Researcher: The target is a bacterial cytotoxin, and the surface our nanobody covers combines one face of a long helix with neighbouring strands and loops. Here are the sequences; numbering runs sequentially along each chain, not by an antibody scheme.

Target sequence: MASKDRIRRKLRVPEEVVALIRGCHPQLKRKIKAGLRHILTEPESGKSLKDELEGIKSYRISRFRIIYRISSKQIIDVVAVGPRKTIYEETYRIIKKESNP
Starting nanobody: QVQLQQSGGGLVQAGGSLRLSCAASGRTDGIYEVGWFRQAPGKEREFVGGIDWLGGVTTYADSVRGRFTISRDDAKATVYLQMNSLKPEDTAVYYCATETYKRLGSSWTSKHIWGQGTQVTVSS

Predicted structure:
Amino acid sequence: MASKDRIRRKLRVPEEVVALIRGCHPQLKRKIKAGLRHILTEPESGKSLKDELEGIKSYRISRFRIIYRISSKQIIDVVAVGPRKTIYEETYRIIKKESNP
Amino acid sequence: QVQLQQSGGGLVQAGGSLRLSCAASGRTDGIYEVGWFRQAPGKEREFVGGIDWLGGVTTYADSVRGRFTISRDDAKATVYLQMNSLKPEDTAVYYCATETYKRLGSSWTSKHIWGQGTQVTVSS
Repeated sequence: MASKDRIRRKLRVPEEVVALIRGCHPQLKRKIKAGLRHILTEPESGKSLKDELEGIKSYRISRFRIIYRISSKQIIDVVAVGPRKTIYEETYRIIKKESNP
Repeated sequence: QVQLQQSGGGLVQAGGSLRLSCAASGRTDGIYEVGWFRQAPGKEREFVGGIDWLGGVTTYADSVRGRFTISRDDAKATVYLQMNSLKPEDTAVYYCATETYKRLGSSWTSKHIWGQGTQVTVSS
């Protein structure tokens, strides 16, 4: 019988999102990293999006959002990070490109 | 792009200790995970252990559990492999590695980035 009692999760952050976080003001950067940590431990904590963005979640950090997908029991994929005002249009563009690889 | 520079290694007597370092460049801002691997002559490369970047959660192969410890120093963008109670069978070239992700439509492709390797030799 297995000796492990917990499911370990992996958070995959694309280089594009890493670059965005790197350019943030230090205070905002810390908040984004803390949000990512919370998502890793409680993946269901984000708001579930609807319609053409179904299956995707949004985690609030002040005027910023972390957009992510729970891809499996053990894998969480960050889709985008950015300001509330533009992030959902950006996410839609990313999803639309997914149909035209 | 991300590059990994290894340091440490060398010759040590059985029962001794050694610390390996894996320093990341390319401005990851601490957003990277690290796996440690080793390869003895004539053998396949094997996983030793790893550490994630958010919670610092560590994983170890059974052969090293309790003897090896992985830690990270985000300010220095460096991950350490502390090896205690070394045995001759720990003799190998040790590699650190990370995985980066790039968006490709709806999925992500990954790229493995490897350090240059460092020799660890444990004499009896």

What does that surface look like?

Modeller: It is greasy but ringed with positive charge. On the target, Leu11, Val13, Pro14, Val18, Leu36 and Leu40 offer hydrophobic contact, while Lys10, Arg12, Arg22, Lys29, Lys33 and Arg37 supply the charge. Glu15 and Asp77 are acidic exceptions. The nanobody's CDR1 and CDR2 lie mostly over the helix, and CDR3 reaches the strands and the proline loop. Structures and binding outcomes alike are computed by a structure prediction model; none is measured.

Researcher: The first mutant changes CDR3 twice: Arg103 to Leu and Trp108 to Phe. What do the old residues do?

Modeller: Arg103 lies against target Pro14 and Ile94, and its side chain hydrogen-bonds to the backbone of Val79. Trp108 covers Pro14, Asp77, Val78 and Val79. The mutant comes out ahead in the prediction and becomes the parent. Leu103 now touches Pro14, Val79 and Ile94, while Phe108 meets Arg12, Pro14 and Asp77. Leucine probably suits the greasy patch better than a charged arginine, though the two substitutions aren't separated.

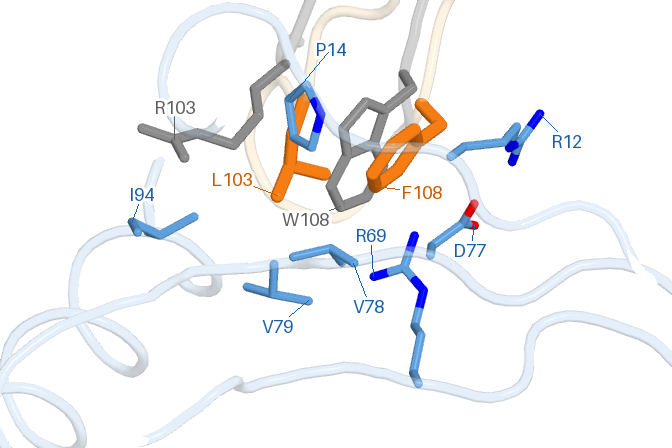
Close-up of Arg103 to Leu and Trp108 to Phe, with old side chains gray, new ones orange and target residues, including Pro14, Asp77 and Ile94, blue. These views use one predicted model apiece and draw its polar contacts as dashes; some don't hold up in repeat predictions, and the text doesn't count them.

Researcher: With Leu103 and Phe108 in place, the next mutant has Glu99 to Leu and Leu104 to Thr, both in CDR3.

Modeller: Glu99 forms a salt bridge with target Lys10; Leu104 only grazes target Ser99. This mutant scores far below the parent, and the model finds no reliable placement, so new contacts can't be read. A likely factor is that leucine cannot pair with the lysine's charge.

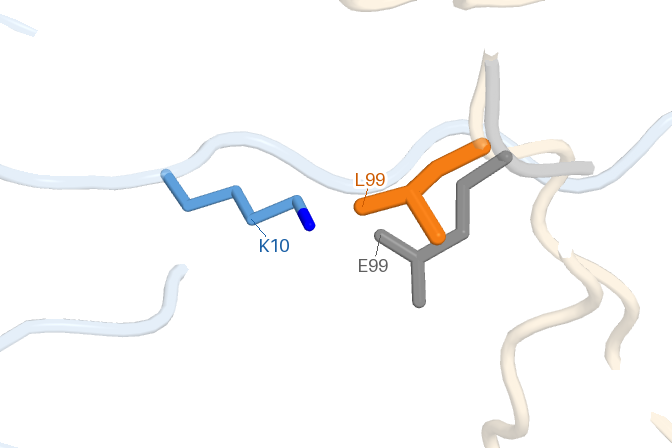
Close-up of Glu99 to Leu, laid onto the earlier design's pose, with target Lys10.

Researcher: Now Asp29 to Ser in CDR1, Asp52 to Asn in CDR2 and Lys111 to Tyr in CDR3.

Modeller: Asp29 has a salt bridge with target Arg22 and a backbone hydrogen bond to Lys33. Asp52 and Lys111 have no steady target contact. The trio is predicted to diminish binding greatly, again without a dependable pose. The contacts don't show which substitution is responsible, so the parent stays.

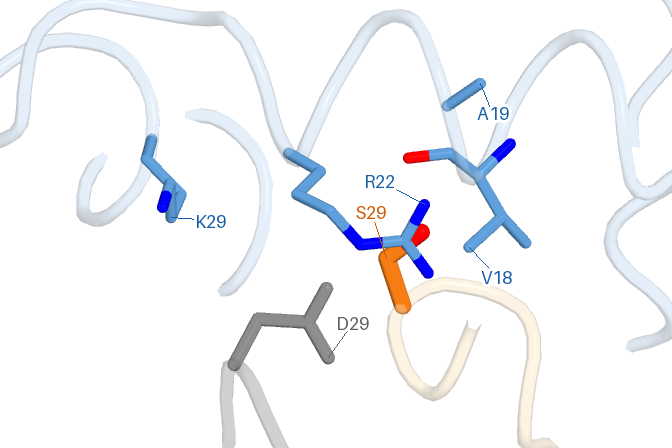
Close-up of Asp29 to Ser, laid onto the earlier design's pose, with target Arg22 and Lys29.

Researcher: What about Arg27 to Tyr in CDR1 with Trp53 to Gln in CDR2?

Modeller: Arg27 pairs with target Glu15 but sits near the like-charged Arg22. Trp53 covers Val13 and Leu36. The prediction puts this mutant level with the parent, which is kept. Tyr27 merely brushes Arg22, and Gln53 keeps Val13 but loses Leu36. Shedding the arginine's repulsion may offset some lost contact, but that is a guess.

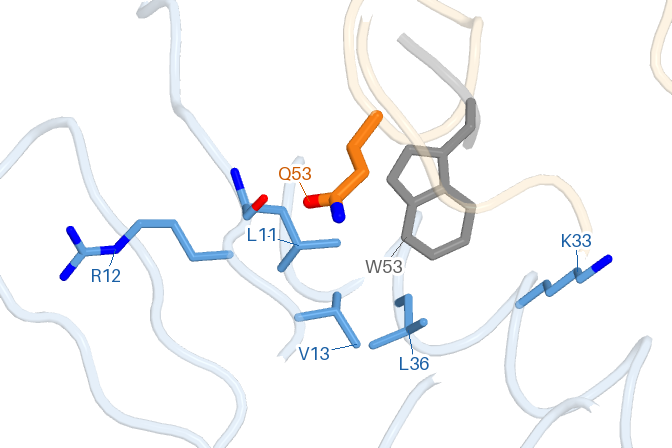
Close-up of Trp53 to Gln, with target Val13 and Leu36.

Researcher: The next pair enlarges two CDR3 residues: Tyr101 to Trp and Ser106 to Tyr.

Modeller: Tyr101 hydrogen-bonds to target Lys10, rests on Arg12 and Val13, and shares a backbone-backbone hydrogen bond with Glu15. Ser106 makes a backbone hydrogen bond to Arg69. The mutant scores below the parent. Trp101 retains the Glu15 bond and touches Lys10 and Arg12, but loses the Lys10 hydrogen bond and Val13. Tyr106 adds contact with Ile56, Arg69 and Ile95. Those gains evidently don't compensate; tryptophan's size may fit less well at 101.

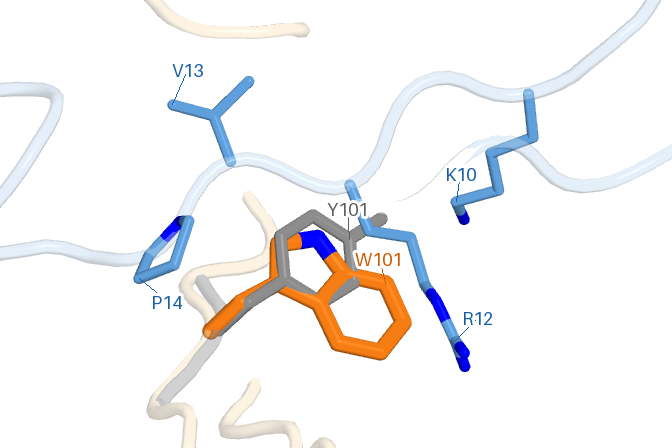
Close-up of Tyr101 to Trp, with target Lys10, Arg12 and Val13.

Researcher: Then Thr100 to Ser, and Phe108 to Trp, which restores the starting residue at 108.

Modeller: Thr100 lies against target Glu15, and Phe108 against Arg12, Pro14 and Asp77. Together the substitutions are expected to hurt, and the parent stands. Ser100 gains a hydrogen bond to Glu15, and Trp108 touches the same three residues as Phe108, so the contact list doesn't explain the drop.

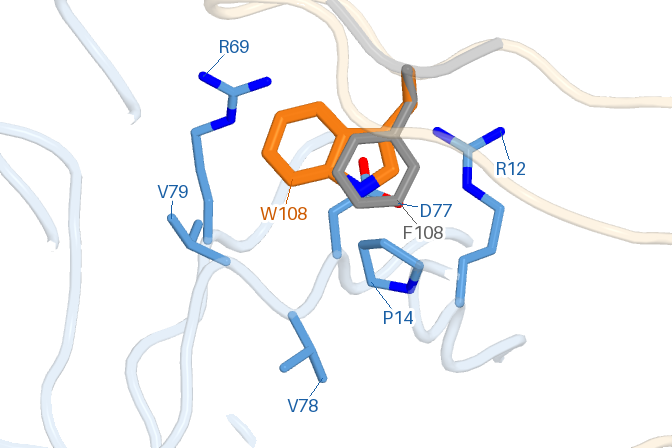
Close-up of Phe108 to Trp, with target Arg12, Pro14 and Asp77.

Researcher: Next come Tyr32 to Ala in CDR1, Val57 to Thr in CDR2 and Lys111 to Tyr in CDR3. Do any of the old residues touch the target?

Modeller: None does so steadily. Even so, the mutant comes out far behind, with no trustworthy pose, and is dropped. Direct contacts can't account for this. Lys111 to Tyr also appeared in the earlier failing trio, which makes it a suspect but not a proven cause.

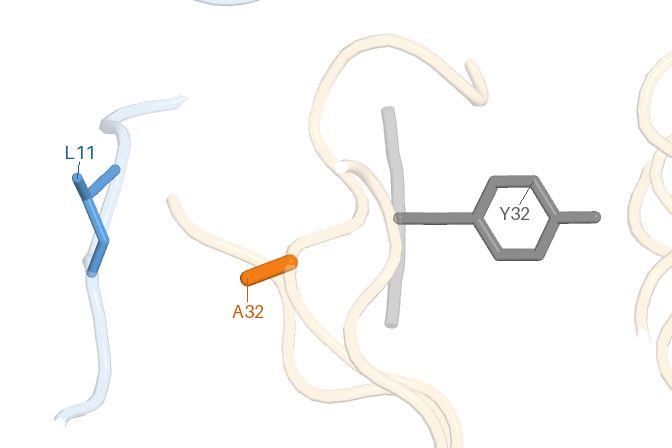
Close-up of Tyr32 to Ala, laid onto the earlier design's pose, with target Leu11.

Researcher: Back to CDR3, with Glu99 to Trp and Tyr101 to Asp.

Modeller: These replace the salt bridge to target Lys10 and the tyrosine that contacts Lys10, Arg12, Val13 and Glu15. The pair is predicted to diminish binding severely, and no pose is reliable. Trp99 cannot supply the lost negative charge, and the new Asp101 apparently doesn't make up for it.

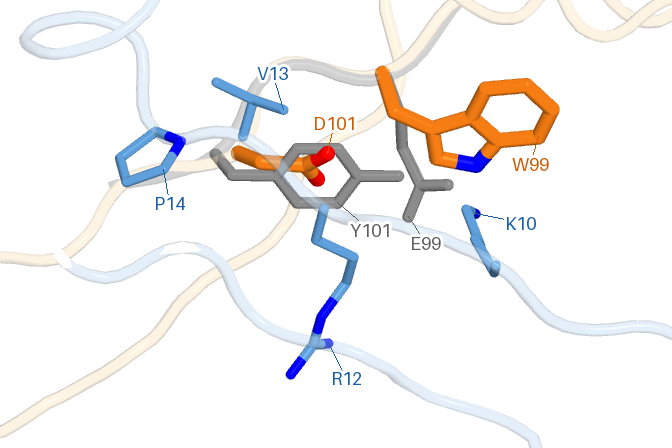
Close-up of Glu99 to Trp and Tyr101 to Asp, laid onto the earlier design's pose, with target Lys10, Arg12 and Val13.

Researcher: A quieter pair: Asp52 to Gly in CDR2 and Leu104 to Val in CDR3.

Modeller: Asp52 touches nothing steadily, and Leu104 just grazes target Ser99. The mutant is predicted to bind about as well as the parent, which remains. Neither new residue has a steady target contact, consistent with two positions that contribute little in this pose.

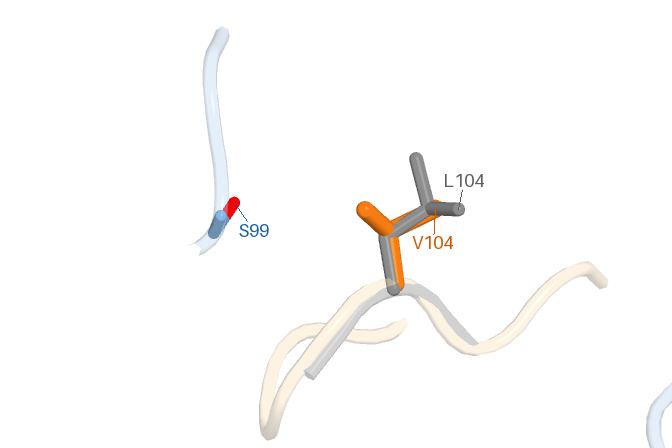
Close-up of Leu104 to Val, with target Ser99.

Researcher: Asp29 to Ser returns, now with Gly55 to Leu and Val57 to Thr in CDR2.

Modeller: Asp29 still has its salt bridge with target Arg22, Gly55 barely reaches Arg37, and Val57 has no steady contact. This mutant is predicted to boost binding and becomes the new parent. The pose shifts: Leu55 covers Leu11, Leu36, Arg37 and Leu40, while Ser29 touches Ala19 and makes a backbone hydrogen bond to Arg22. Tyr32 now reaches Val13, and its side chain hydrogen-bonds to the backbone of Leu11. Thr57 stays clear of the target. The added greasy contact from Leu55 is a plausible contributor, but the trio is untested apart.

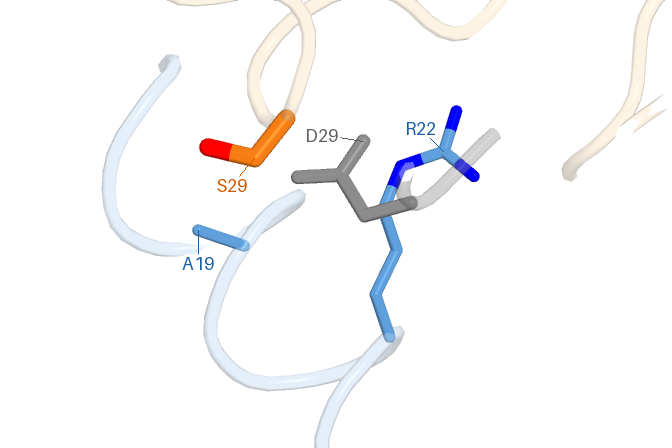
Close-up of Asp29 to Ser, with the old binder laid onto the new pose and target Ala19 and Arg22 shown.

Researcher: From that parent, try Ser29 to Glu and Gly30 to Trp in CDR1, plus Leu103 to Val in CDR3.

Modeller: Ser29 has the Ala19 and Arg22 contacts just described, Gly30 skims target Glu15 and Val18, and Leu103 covers Pro14, Val79 and Ile94. The prediction shows no real change, so none is carried forward. Glu29 keeps both contacts, Trp30 lies on Glu15, and Val103 gives up Val79. Valine is smaller but still greasy, which may be why it is tolerated.

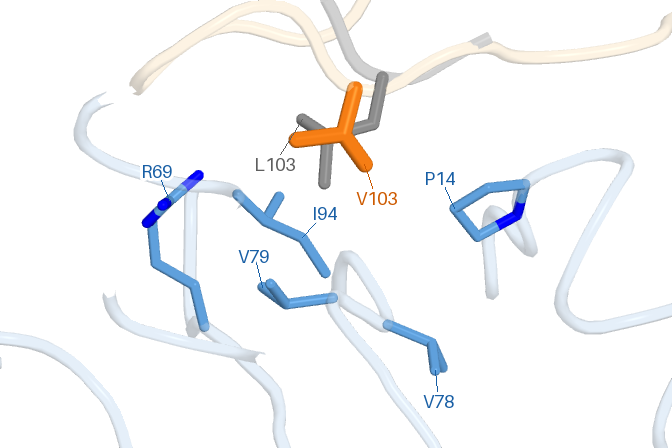
Close-up of Leu103 to Val, with target Pro14, Val79 and Ile94.

Researcher: Now Gly30 to Ser, Leu54 to His in CDR2 and Phe108 to Ile.

Modeller: Gly30 makes only slight contact. Leu54 sits on target Val13, Ile21 and Leu36, and Phe108 on Arg12, Pro14 and Asp77. The mutant scores far below the parent and has no dependable pose. Histidine is more polar than leucine and may suit that greasy pocket poorly, but isoleucine also removes an aromatic ring, so the blame is shared.

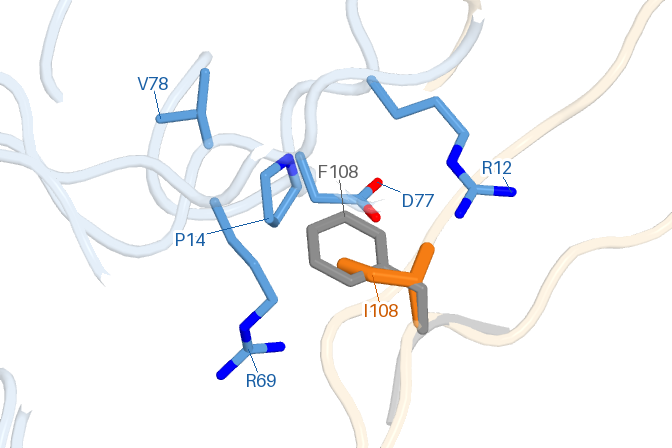
Close-up of Phe108 to Ile, with target Arg12, Pro14 and Asp77.

Researcher: Two polar changes in CDR3 follow: Leu104 to Asn and Phe108 to Asp.

Modeller: Leu104 now rests on target Ser99, and Phe108 keeps its usual three contacts. The pair is expected to hurt badly. Asn104 scarcely meets Glu98, and Asp108 faces Asp77. Two negative charges side by side should repel, a likely part of the loss.

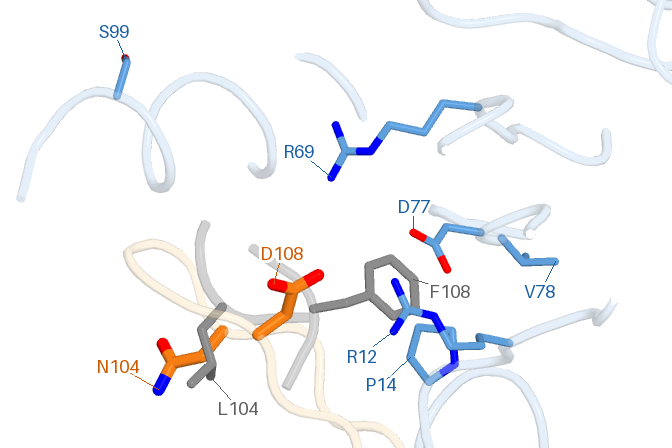
Close-up of Leu104 to Asn and Phe108 to Asp, with target Asp77 and Ser99.

Researcher: And Thr100 to Asn with Leu104 to Glu?

Modeller: In this parent, Thr100 both touches and hydrogen-bonds to target Glu15, while Leu104 lies on Ser99. The mutant comes out far behind, without a reliable pose. Exchanging a greasy leucine for a charged glutamate may contribute, but the contacts cannot settle it.

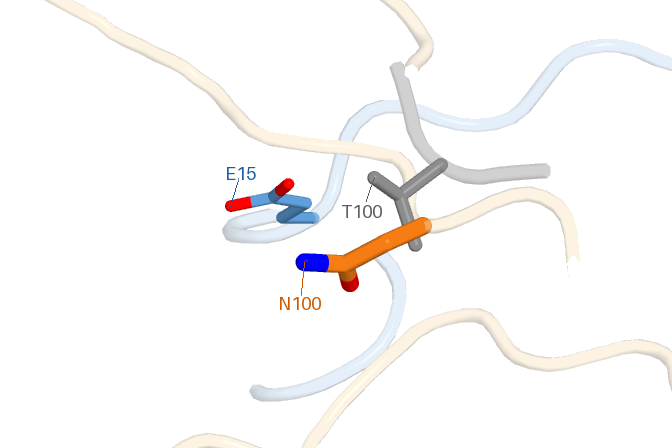
Close-up of Thr100 to Asn, laid onto the earlier design's pose, with target Glu15.

Researcher: A gentler set: Gly30 to Ser, Leu55 to Val and Phe108 to Tyr.

Modeller: Gly30 contributes little, Leu55 covers target Leu11, Leu36, Arg37 and Leu40, and Phe108 has its familiar contacts. The mutant matches the parent in the prediction and isn't adopted. Ser30 touches Glu15, Val55 loses only Leu11, and Tyr108 gives up Arg12 but gains a side-chain hydrogen bond to the backbone of Val78. Keeping a greasy residue at 55 and an aromatic one at 108 may explain the tolerance.

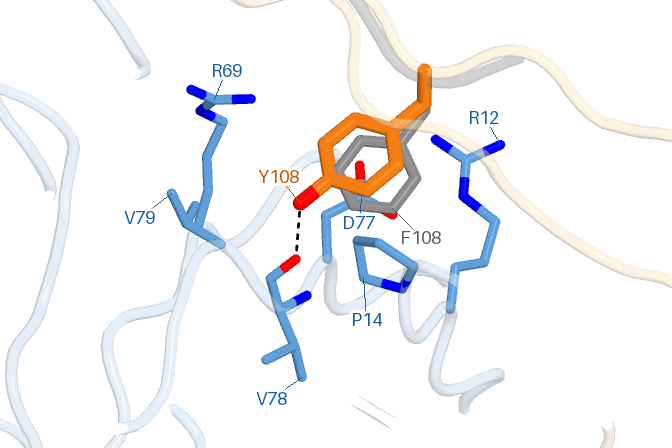
Close-up of Phe108 to Tyr, with target Pro14, Asp77 and Val78.

Researcher: Next, Ser29 to Val, Tyr32 to Arg and Leu55 to Trp.

Modeller: Ser29 and Leu55 have the contacts already given. Tyr32 sits on target Val13 and Val18, and its side chain hydrogen-bonds to the backbones of Leu11 and Val13. The trio is predicted to diminish binding. Val29 loses steady contact, and Arg32 keeps only the Leu11 bond. Trp55 covers the same residues as leucine and adds a side-chain hydrogen bond to the backbone of Lys33. Arginine's charge is probably a poor match for the valines.

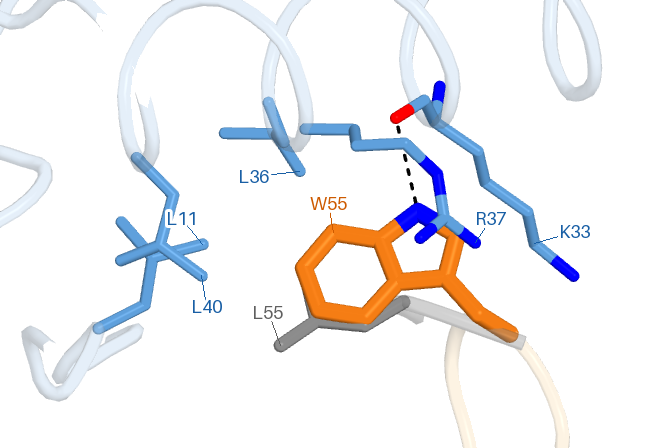
Close-up of Leu55 to Trp, with target Leu11, Lys33, Leu36 and Leu40.

Researcher: Then Ser29 to Thr, Tyr32 to Phe and Leu54 to Asn.

Modeller: All three old residues hold the helix side: Ser29 at target Ala19 and Arg22, Tyr32 at Leu11, Val13 and Val18, Leu54 at Val13, Ile21 and Leu36. The mutant scores far below the parent, and its pose moves. Thr29 barely meets Arg30, Phe32 relocates to Lys33, Ala34 and Arg37, and Asn54 has no steady contact. Polar asparagine probably cannot replace leucine's greasy contact.

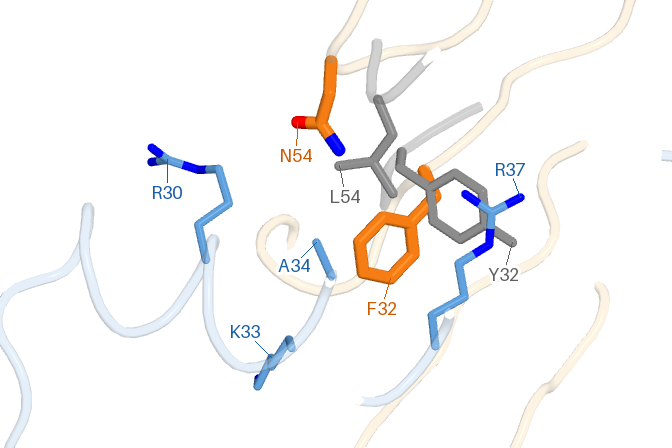
Close-up of Tyr32 to Phe and Leu54 to Asn, with the old binder laid onto the new pose and target Lys33, Ala34 and Arg37 shown.

Researcher: Tyr101 to Asp comes up again, this time with Thr100 to Val.

Modeller: Thr100 hydrogen-bonds to target Glu15, and Tyr101 contacts Lys10, Arg12, Val13 and Glu15. The pair is predicted to weaken binding drastically, with no pose to trust. Valine cannot make threonine's side-chain hydrogen bond, and aspartate lacks tyrosine's ring; either could matter.

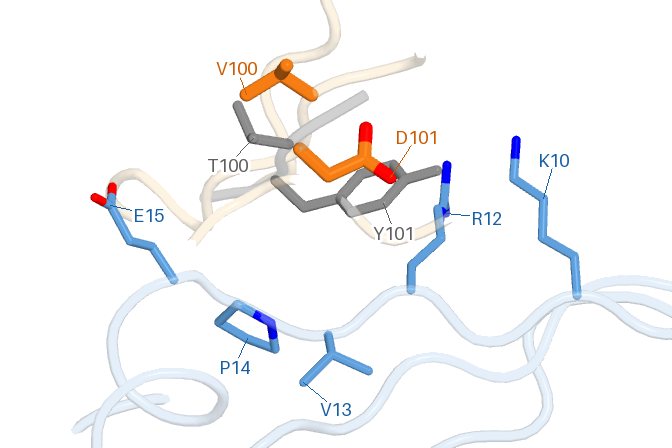
Close-up of Thr100 to Val and Tyr101 to Asp, with target Lys10, Arg12, Val13 and Glu15.

Researcher: And Ser29 to Ile, Leu55 to Trp and Lys102 to Gln?

Modeller: Ser29 and Leu55 are as before, and Lys102 lies against target Glu15. This mutant falls far behind. Ile29 keeps its contacts, Trp55 loses Leu11 and Leu40, and Gln102 hardly reaches Glu15. Neutral glutamine gives up lysine's charge match with that glutamate, one possible factor.

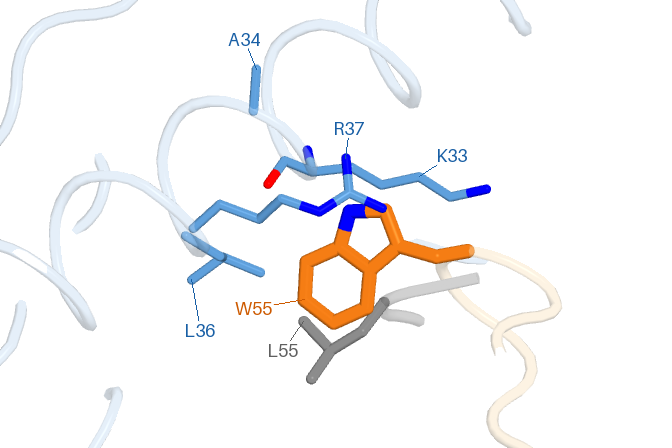
Close-up of Leu55 to Trp, with the old binder laid onto the new pose and target Lys33, Leu36 and Arg37 shown.

Researcher: Which design finishes as the best?

Modeller: The parent carrying Asp29 to Ser, Gly55 to Leu, Val57 to Thr, Arg103 to Leu and Trp108 to Phe. It is predicted to bind far better than the start, though whether it really binds is unknown.

Final nanobody: QVQLQQSGGGLVQAGGSLRLSCAASGRTSGIYEVGWFRQAPGKEREFVGGIDWLLGTTTYADSVRGRFTISRDDAKATVYLQMNSLKPEDTAVYYCATETYKLLGSSFTSKHIWGQGTQVTVSS

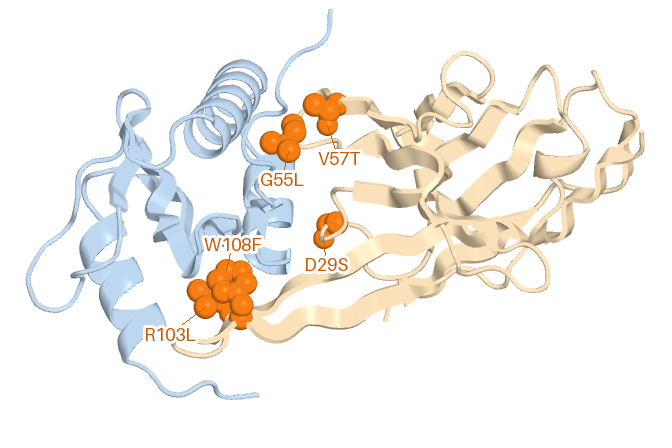
The whole final complex, with the target pale blue, the binder pale orange and the side chains that differ from the start shown as orange spheres.

Researcher: So what does this target want from a binder?

Modeller: The predictions favor an acidic residue at binder position 99, facing target Lys10; both replacements there came with large losses. They also favor Tyr101, which combines a ring with a hydrogen bond, and Thr100 beside Glu15. Every mutant altering either one fell behind, always with a partner change.

Over the helix, they favor greasy side chains at 54 and 55. Leucine or valine serves at 55, while tryptophan appeared only in losing mutants; polar residues at 54 did too. Tyr32 looks worth keeping in the final pose. In CDR3, leucine or valine suits 103, and phenylalanine or tyrosine suits 108. An acid at 108, near Asp77, is best avoided.

Positions 27, 30 and 52 look more permissive, and 29 remains unclear because serine appears in both a winning and a losing mutant. Lys111 is safer left alone, though its role is unexplained. Since nearly all these lessons come from combined substitutions, single changes would be the way to test them.